# Side-chain choices in a nanobody against Cas2

Target, CRISPR-associated endoribonuclease Cas2: MFVILVYDVKAKRNNKILKTCRKYLRHVQKSVFEGNLTEAKLKRLKNELKKISNEKEDSIIIYRFETLKYSSKEVLGTYEEDSVFL

Starting nanobody (VHH): QVQLQESGGGLVQPGGSLRLSCAASGFTIGDYGMSWVRQAPGEGREWVSYIPGKRRITYYARSVKGRFTIARDNVKNTLYLLMDSLKSDDTAVYYCARHDIDLKRPKVTLHWGQGTQVTVSS

Modelled complex:
């Protein structure tokens, strides 16, 4: 599946978040990553990000693009909860 | 003001080819991620293809990979979808969309064009 990941995280965690995303996705601009992932790799990325992010201070949003439906959105952290899934 | 105008749709037989165009105004197309998205009658919107800003790598839905090609012409400020080996299942309204990134929220939203009808029928 194709994924776009965008985040706004506290500066003290920014480097760890960036390095983690870089293991799975292409860095396309400040706080924006994209690329193809398997479901298994996406699950691993989400688990790693959960370990290093703060749910109350950070916002990580993952847009998933699939062949049978238009994009879904996943939020890691607290932000716009009503916009996360189809 | 940002505007996207699709064209090049029409009626074509199965196995045929079409080239869709999306003329952009009010922004530089090469600076943004751009998608093609389609909607068949009575269906939700289905993502078709994506090209990132300032890069040449392209992404496709599995249903169109190998048959469709997304391309961008920065001189004409135009996005293309080259469609080969068309099937009846490709019948839909095709939209181009600009990806707007708001780093403060954060989020990605889409600015949509008006769409062009593609009909694949014998």
């Amino acid at each position: 599946m194709f994924v776009i990941l965008v985040y706004d995280v506290k500066a003290k965690r920014n480097n760890k978040i960036l390095k983690t995303c870089r293991k799975y996705l292409r860095h396309v601009q400040k706080s924006v990553f994209e690329g193809n992932l398997t479901e298994a790799k996406l699950k691993r990325l989400k688990n790693e990000l959960k370990k290093i992010s703060n749910e109350k201070e950070d916002s990580i949003i993952i847009y998933r693009f699939e062949t049978l439906k238009y994009s879904s959105k996943e939020v890691l952290g607290t932000y716009e909860e009503d916009s996360v899934f189809l | 003001q940002v505007q996207l105008q699709e064209s090049g749709g029409g009626l074509v037989q199965p196995g045929g080819s079409l080239r869709l165009s999306c003329a952009a105004s009010g922004f530089t197309i090469g600076d943004y991620g751009m998608s093609w998205v389609r909607q068949a009658p009575g269906e939700g919107r289905e993502w078709v293809s994506y090209i990132p800003g300032k890069r040449r790598i392209t992404y496709y839905a599995r249903s169109v990979k190998g048959r469709f090609t997304i391309a961008r012409d920065n001189v004409k400020n135009t996005l293309y979808l080259l469609m080969d080996s068309l099937k009846s299942d490709d019948t839909a309204v095709y939209y181009c969309a600009r990806h707007d990134i708001d780093l403060k929220r954060p989020k990605v939203t889409l600015h949509w064009g008006q769409g062009t009808q593609v009909t694949v029928s014998s």

The site lies mostly on the target's strands, where nonpolar Phe2, Ile4, Val6 and Ile61 accompany Tyr63 and charged Asp8, Arg26 and Glu34. Target loops add Phe65 and Tyr70. The nanobody meets this surface with its CDR2 and CDR3 loops and part of its framework.

All structures and binding effects here are computed predictions that only experiments could confirm. Every replacement is made in the nanobody, and each variant is compared with the baseline, the best design so far.

## 1. L103N

Problem: CDR3 Leu103 grazes target Val6, Asp8 and Lys30 through Val32. What does asparagine do here?

Solution: The modelled interface deteriorates, and no reliable pose emerges. A polar amide may suit this partly nonpolar patch poorly.

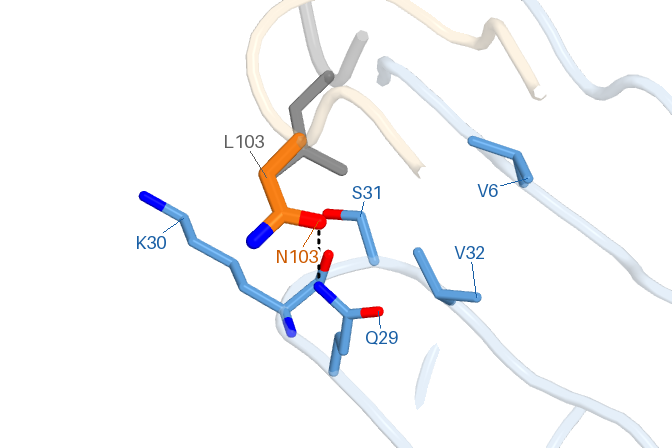
L103N near target Val6 and Val32, with the old side chain gray, the new one orange and target residues blue. Here and below, any dashes link polar atoms that lie close in one sampled model; the discussion ignores those that don't recur across predictions.

## 2. P52E+Y59I

Problem: In CDR2, Pro52 rests on target Glu34, and Tyr59 on target Phe2 and Gly35. How do glutamate and isoleucine fare?

Solution: Together they make the modelled interface deteriorate, leaving the pose uncertain. Repulsion from target Glu34 or lost aromatic packing could be responsible.

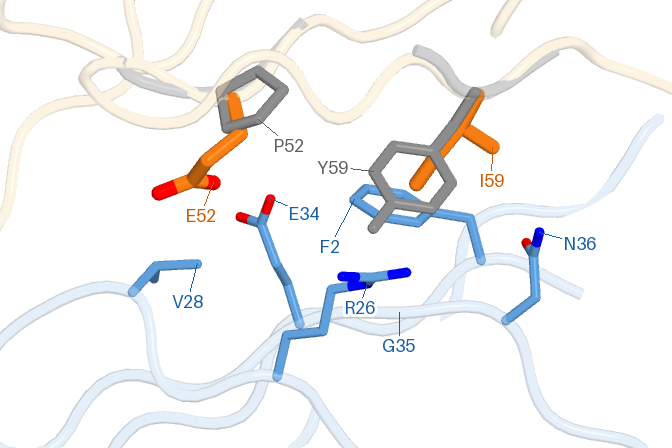
P52E+Y59I laid onto the earlier pose, near target Phe2, Glu34 and Gly35.

## 3. V108I

Problem: CDR3 Val108 lies against target Tyr63 and hydrogen-bonds to it through the nanobody backbone. Does isoleucine's extra carbon matter?

Solution: The modelled interface improves greatly, and V108I enters the baseline. Ile108 keeps both interactions and reaches target Ile4 and Val6, probably filling nonpolar space. The gain comes despite some lost contacts with target Tyr70.

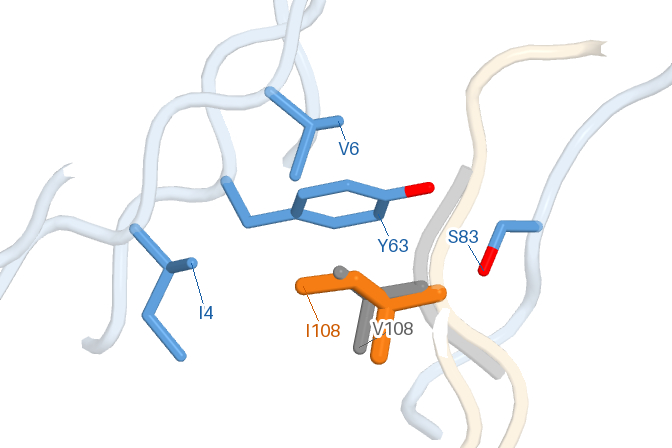
V108I beside target Ile4, Val6 and Tyr63.

## 4. L103T+P106L

Problem: Leu103 skims target Lys30 through Val32, while CDR3 Pro106 sits against target Val6, Tyr7, Asp8, Ser59 and Ile61. What follows from threonine and leucine?

Solution: The modelled interface deteriorates. Thr103 touches only lightly, and Leu106 adds target Tyr79 and a backbone hydrogen bond to target Tyr63. Nanobody Tyr50 and Ile108 lose target Ile4 and Val6, respectively, which may outweigh those additions.

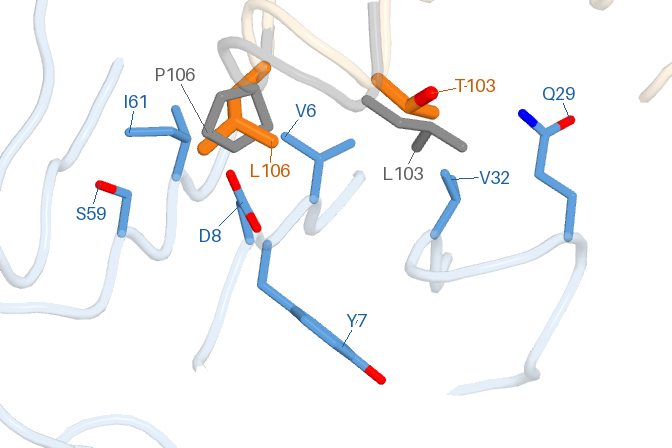
L103T+P106L near target Val6, Val32, Ser59 and Ile61.

## 5. R105L+T109R

Problem: In CDR3, Arg105 just brushes target Ser59, and Thr109 has no lasting target contact. What happens with leucine and arginine?

Solution: The modelled interface deteriorates sharply, with no dependable pose. The sparse original contacts do not explain this, and neither replacement can be singled out.

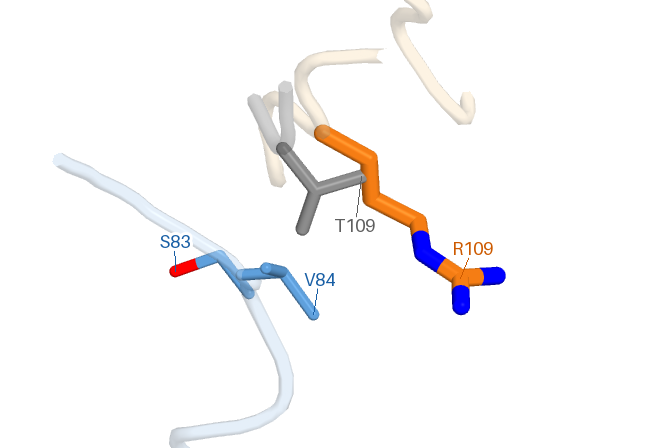
T109R near target Ser83 and Val84.

## 6. L103D

Problem: Leu103 lightly touches target Tyr7, Asp8 and Lys30 through Val32. How does aspartate compare?

Solution: A large deterioration of the modelled interface follows, and the pose is unresolved. A carboxylate may be repelled by target Asp8 and costly to strip of water beside target Val32.

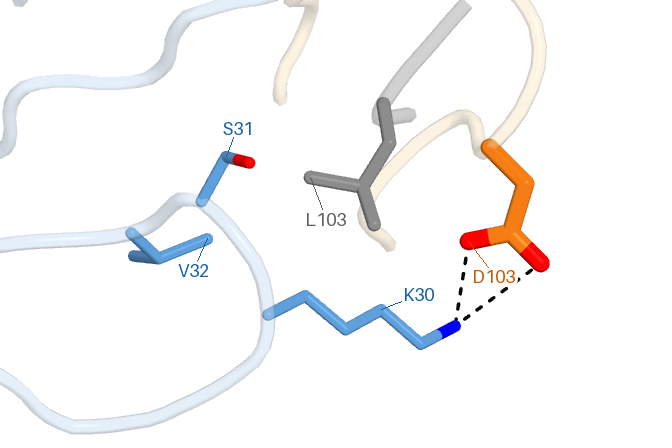
L103D beside target Lys30, Ser31 and Val32.

## 7. Y50I

Problem: CDR2 Tyr50 contacts target Phe2 and Ile4 and hydrogen-bonds to target Glu34. What is the effect of isoleucine?

Solution: The modelled interface deteriorates greatly, and the nanobody cannot be placed reliably. Isoleucine lacks both the ring and the hydroxyl, which probably let tyrosine serve nonpolar and acidic neighbours at once.

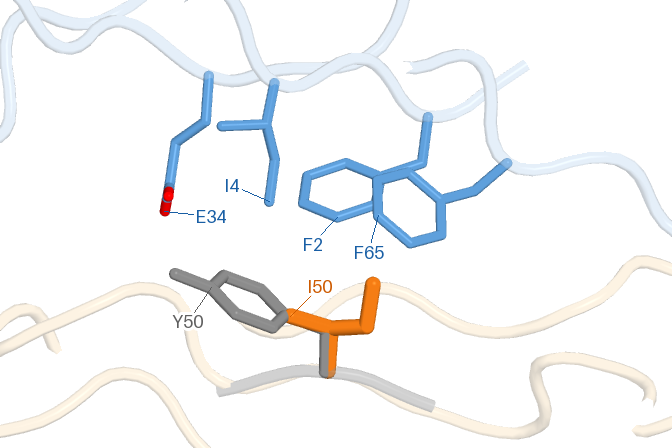
Y50I laid onto the earlier pose, near target Phe2, Ile4 and Glu34.

## 8. Y59S+L110H

Problem: Tyr59 covers target Phe2, Gly35 and Asn36, and CDR3 Leu110 meets target Phe85. How do serine and histidine perform?

Solution: With this pair the modelled interface deteriorates severely, giving no trustworthy pose. Both replacements plausibly reduce nonpolar packing, but their shares are unknown.

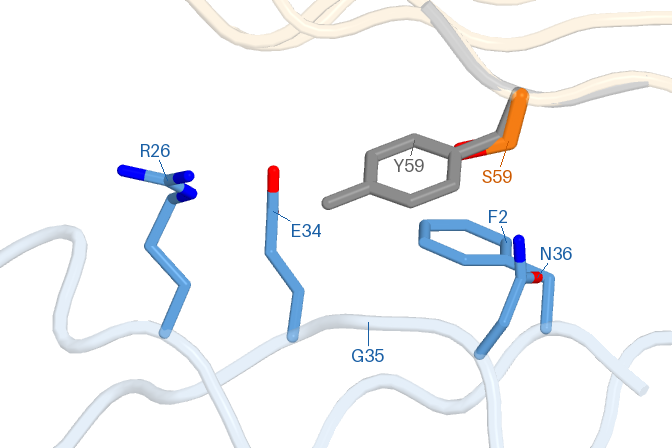
Y59S laid onto the earlier pose, near target Phe2, Gly35 and Asn36.

## 9. R105G

Problem: Arg105 makes only glancing contact with target Ser59. What if glycine replaces it?

Solution: The modelled interface deteriorates greatly, and the pose becomes uncertain. Direct contacts offer little explanation. Arginine might supply longer-range attraction to acidic target residues such as Asp8, or support the loop's shape.

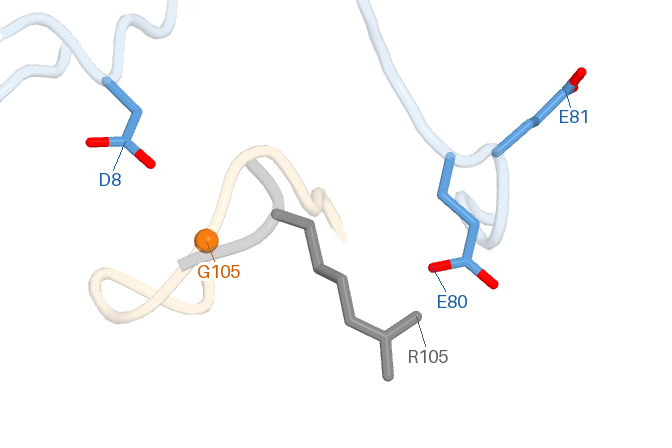
R105G near target Asp8, Glu80 and Glu81.

## 10. G53M+L103T

Problem: CDR2 Gly53 has no consistent target partner, and Leu103 skims the area around target Ser31. What do methionine and threonine bring?

Solution: The modelled interface improves, and both replacements join the baseline. Met53 reaches target Gln29 and Thr103 settles against target Ser31, while nanobody Ile57 leaves target Arg26. Either new contact could account for the gain.

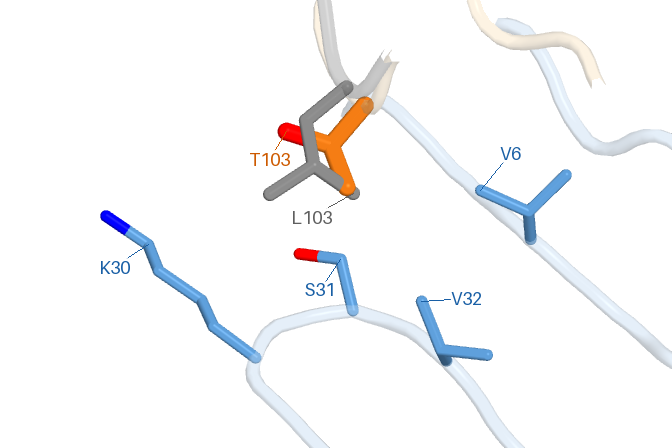
L103T beside target Lys30, Ser31 and Val32.

## 11. P106T

Problem: Pro106 nestles against target Val6, Tyr7, Asp8, Ser59 and Ile61. How does threonine fare there?

Solution: The modelled interface deteriorates. Thr106 retains those neighbours and adds hydrogen bonds to target Ser59 and, through its backbone, target Tyr63. Proline's rigidity may be worth more than these bonds.

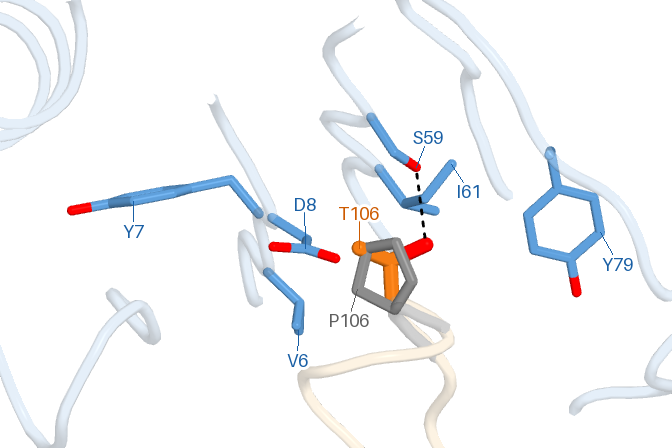
P106T among target Val6, Asp8, Ser59 and Ile61.

## 12. T103N

Problem: Thr103 rests on target Ser31. What results from asparagine, another small polar residue?

Solution: The result is a large deterioration of the modelled interface, without a reliable pose. Leucine and threonine both offer methyl groups that asparagine and aspartate lack, suggesting that some nonpolar surface matters here.

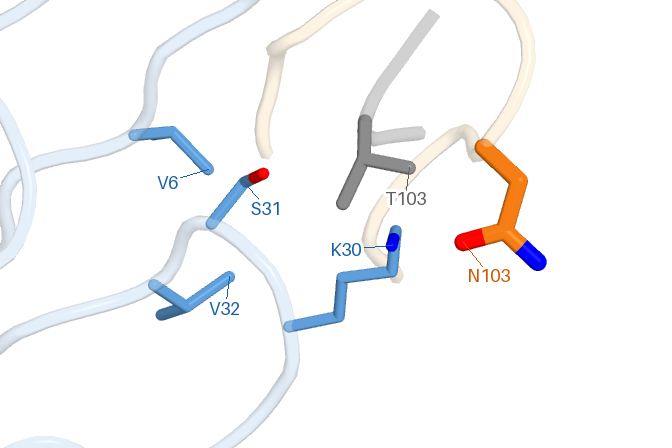
T103N near target Val6, Ser31 and Val32.

## 13. I108V

Problem: Ile108 contacts target Ile4, Val6, Tyr63 and Phe85. What does valine do in the present baseline?

Solution: The modelled interface deteriorates sharply. Val108 keeps only its packing and backbone hydrogen bond with target Tyr63, supporting the inference that isoleucine's extra reach is valuable.

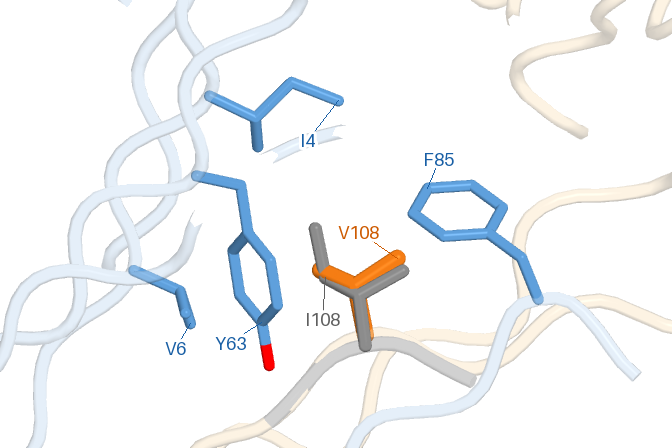
I108V among target Ile4, Val6, Tyr63 and Phe85.

## 14. I101G

Problem: CDR3 Ile101 leans on target Val6 and Val32. How does the glycine variant compare?

Solution: Its modelled interface deteriorates greatly, and no dependable pose is found. Removing the side chain probably uncovers the target valines and loosens the loop.

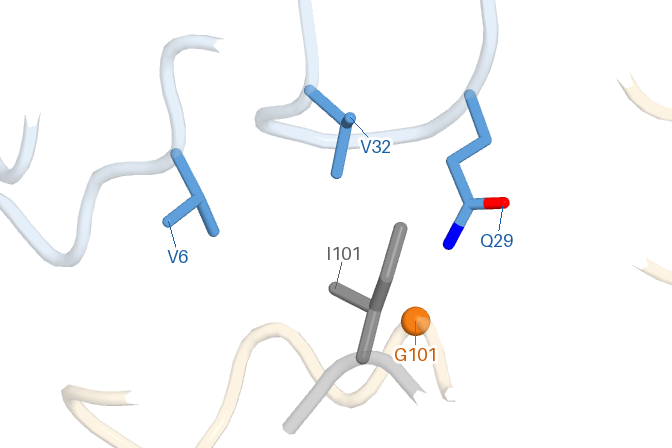
I101G laid onto the earlier pose, near target Val6, Gln29 and Val32.

## 15. P52S

Problem: Pro52 presses against target Glu34. What changes with serine?

Solution: The modelled interface improves, so P52S is carried forward. Ser52 only grazes target Glu34, while nanobody Ile57 regains target Arg26 and nanobody Arg62 loses target Thr67. Serine may let CDR2 settle more comfortably.

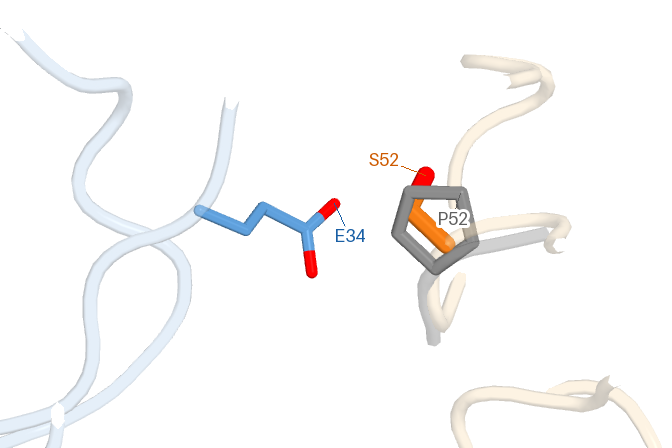
P52S beside target Glu34.

## 16. I108W

Problem: Ile108 sits among target Ile4, Val6, Tyr63 and Phe85. What does the larger tryptophan do?

Solution: The modelled interface deteriorates severely. Trp108 keeps its interactions with target Tyr63 but trades the other partners for target Phe65 and Leu86. Its ring is probably too bulky for the space isoleucine fills.

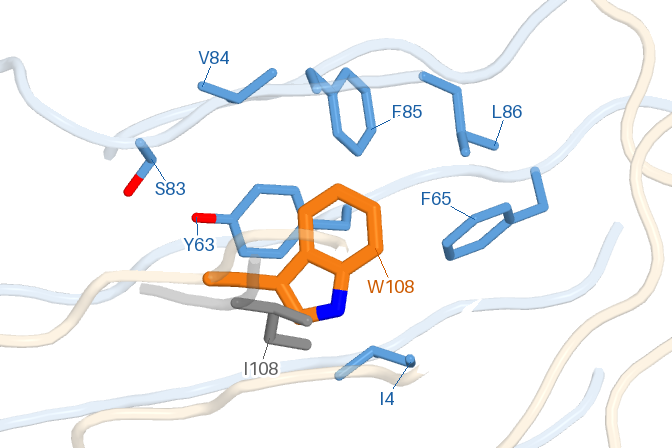
I108W near target Ile4, Tyr63, Phe65 and Leu86.

## 17. L110I

Problem: Leu110 lies against target Phe85 and Leu86. Does switching to its isomer matter?

Solution: The modelled interface is essentially unchanged, and the baseline keeps leucine. Ile110 touches the same residues more lightly, suggesting some tolerance in shape.

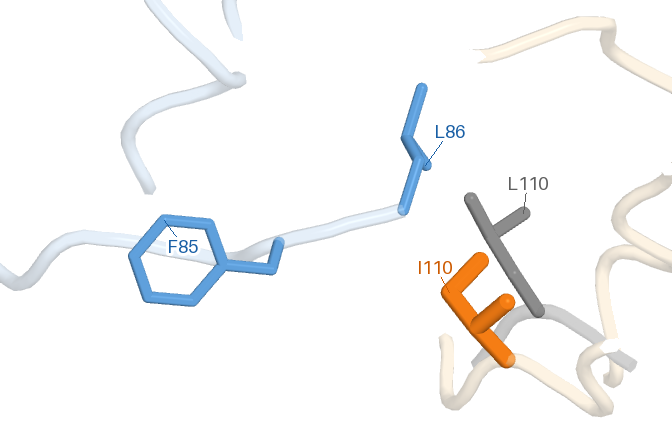
L110I beside target Phe85 and Leu86.

## 18. S52G

Problem: Ser52 brushes target Glu34. What happens with glycine?

Solution: The modelled interface deteriorates, although Gly52 keeps that light touch. The contacts do not explain the difference; glycine may make CDR2 too flexible.

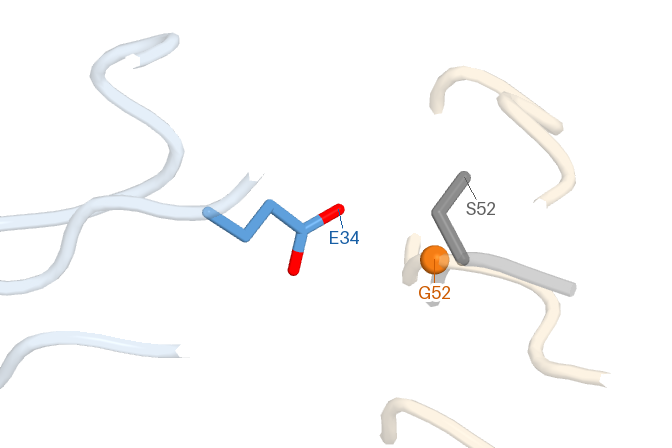
S52G beside target Glu34.

## 19. P106L

Problem: Pro106 still meets target Val6, Tyr7, Asp8, Ser59 and Ile61. How does leucine perform as the sole replacement?

Solution: The modelled interface deteriorates. Leu106 holds the same partners and adds a backbone hydrogen bond to target Tyr63. As with threonine, the likely cost is losing proline's constraint on the loop.

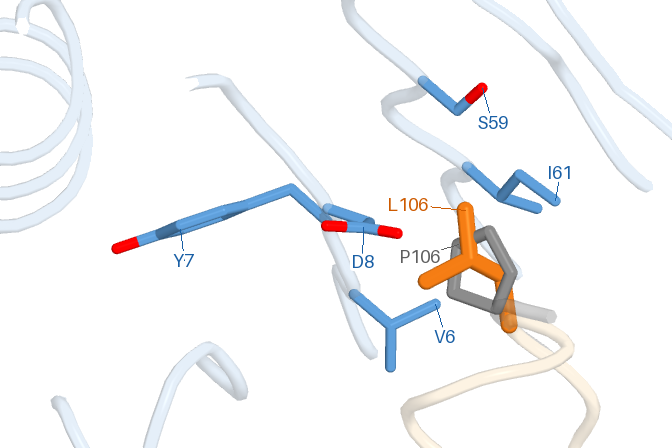
P106L among target Val6, Asp8, Ser59 and Ile61.

## What this target wants

The best design carries P52S+G53M+L103T+V108I. Its modelled interface is confidently predicted and greatly improved over the start.

Final sequence: QVQLQESGGGLVQPGGSLRLSCAASGFTIGDYGMSWVRQAPGEGREWVSYISMKRRITYYARSVKGRFTIARDNVKNTLYLLMDSLKSDDTAVYYCARHDIDTKRPKITLHWGQGTQVTVSS

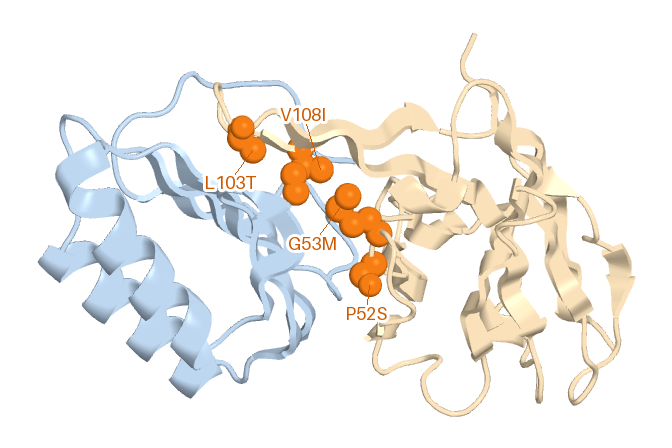
The final complex, with the target pale blue, the nanobody pale orange and side chains that differ from the start as orange spheres.

The predictions favor closely fitted nonpolar side chains over the target's strands. In CDR3, the clearest case is Ile108, which reaches target Ile4 and Val6 where valine and tryptophan do not. Ile101 covers target Val6 and Val32, and Pro106 outperforms alternatives that make extra hydrogen bonds. Arg105 is worth keeping despite its faint contact, while position 110 accepts leucine or isoleucine.

In CDR2, the predictions favor Tyr50 against target Phe2, Ile4 and Glu34, and small, polar serine at 52. Nanobody Met53 and Thr103 help as a pair, and support for Tyr59 also comes only from paired replacements. Nanobody Trp47 and His99 contact target Phe65 but remain untested.

The models disfavor asparagine or aspartate at nanobody position 103, glycine at 52, 101 or 105, and isoleucine in place of Tyr50.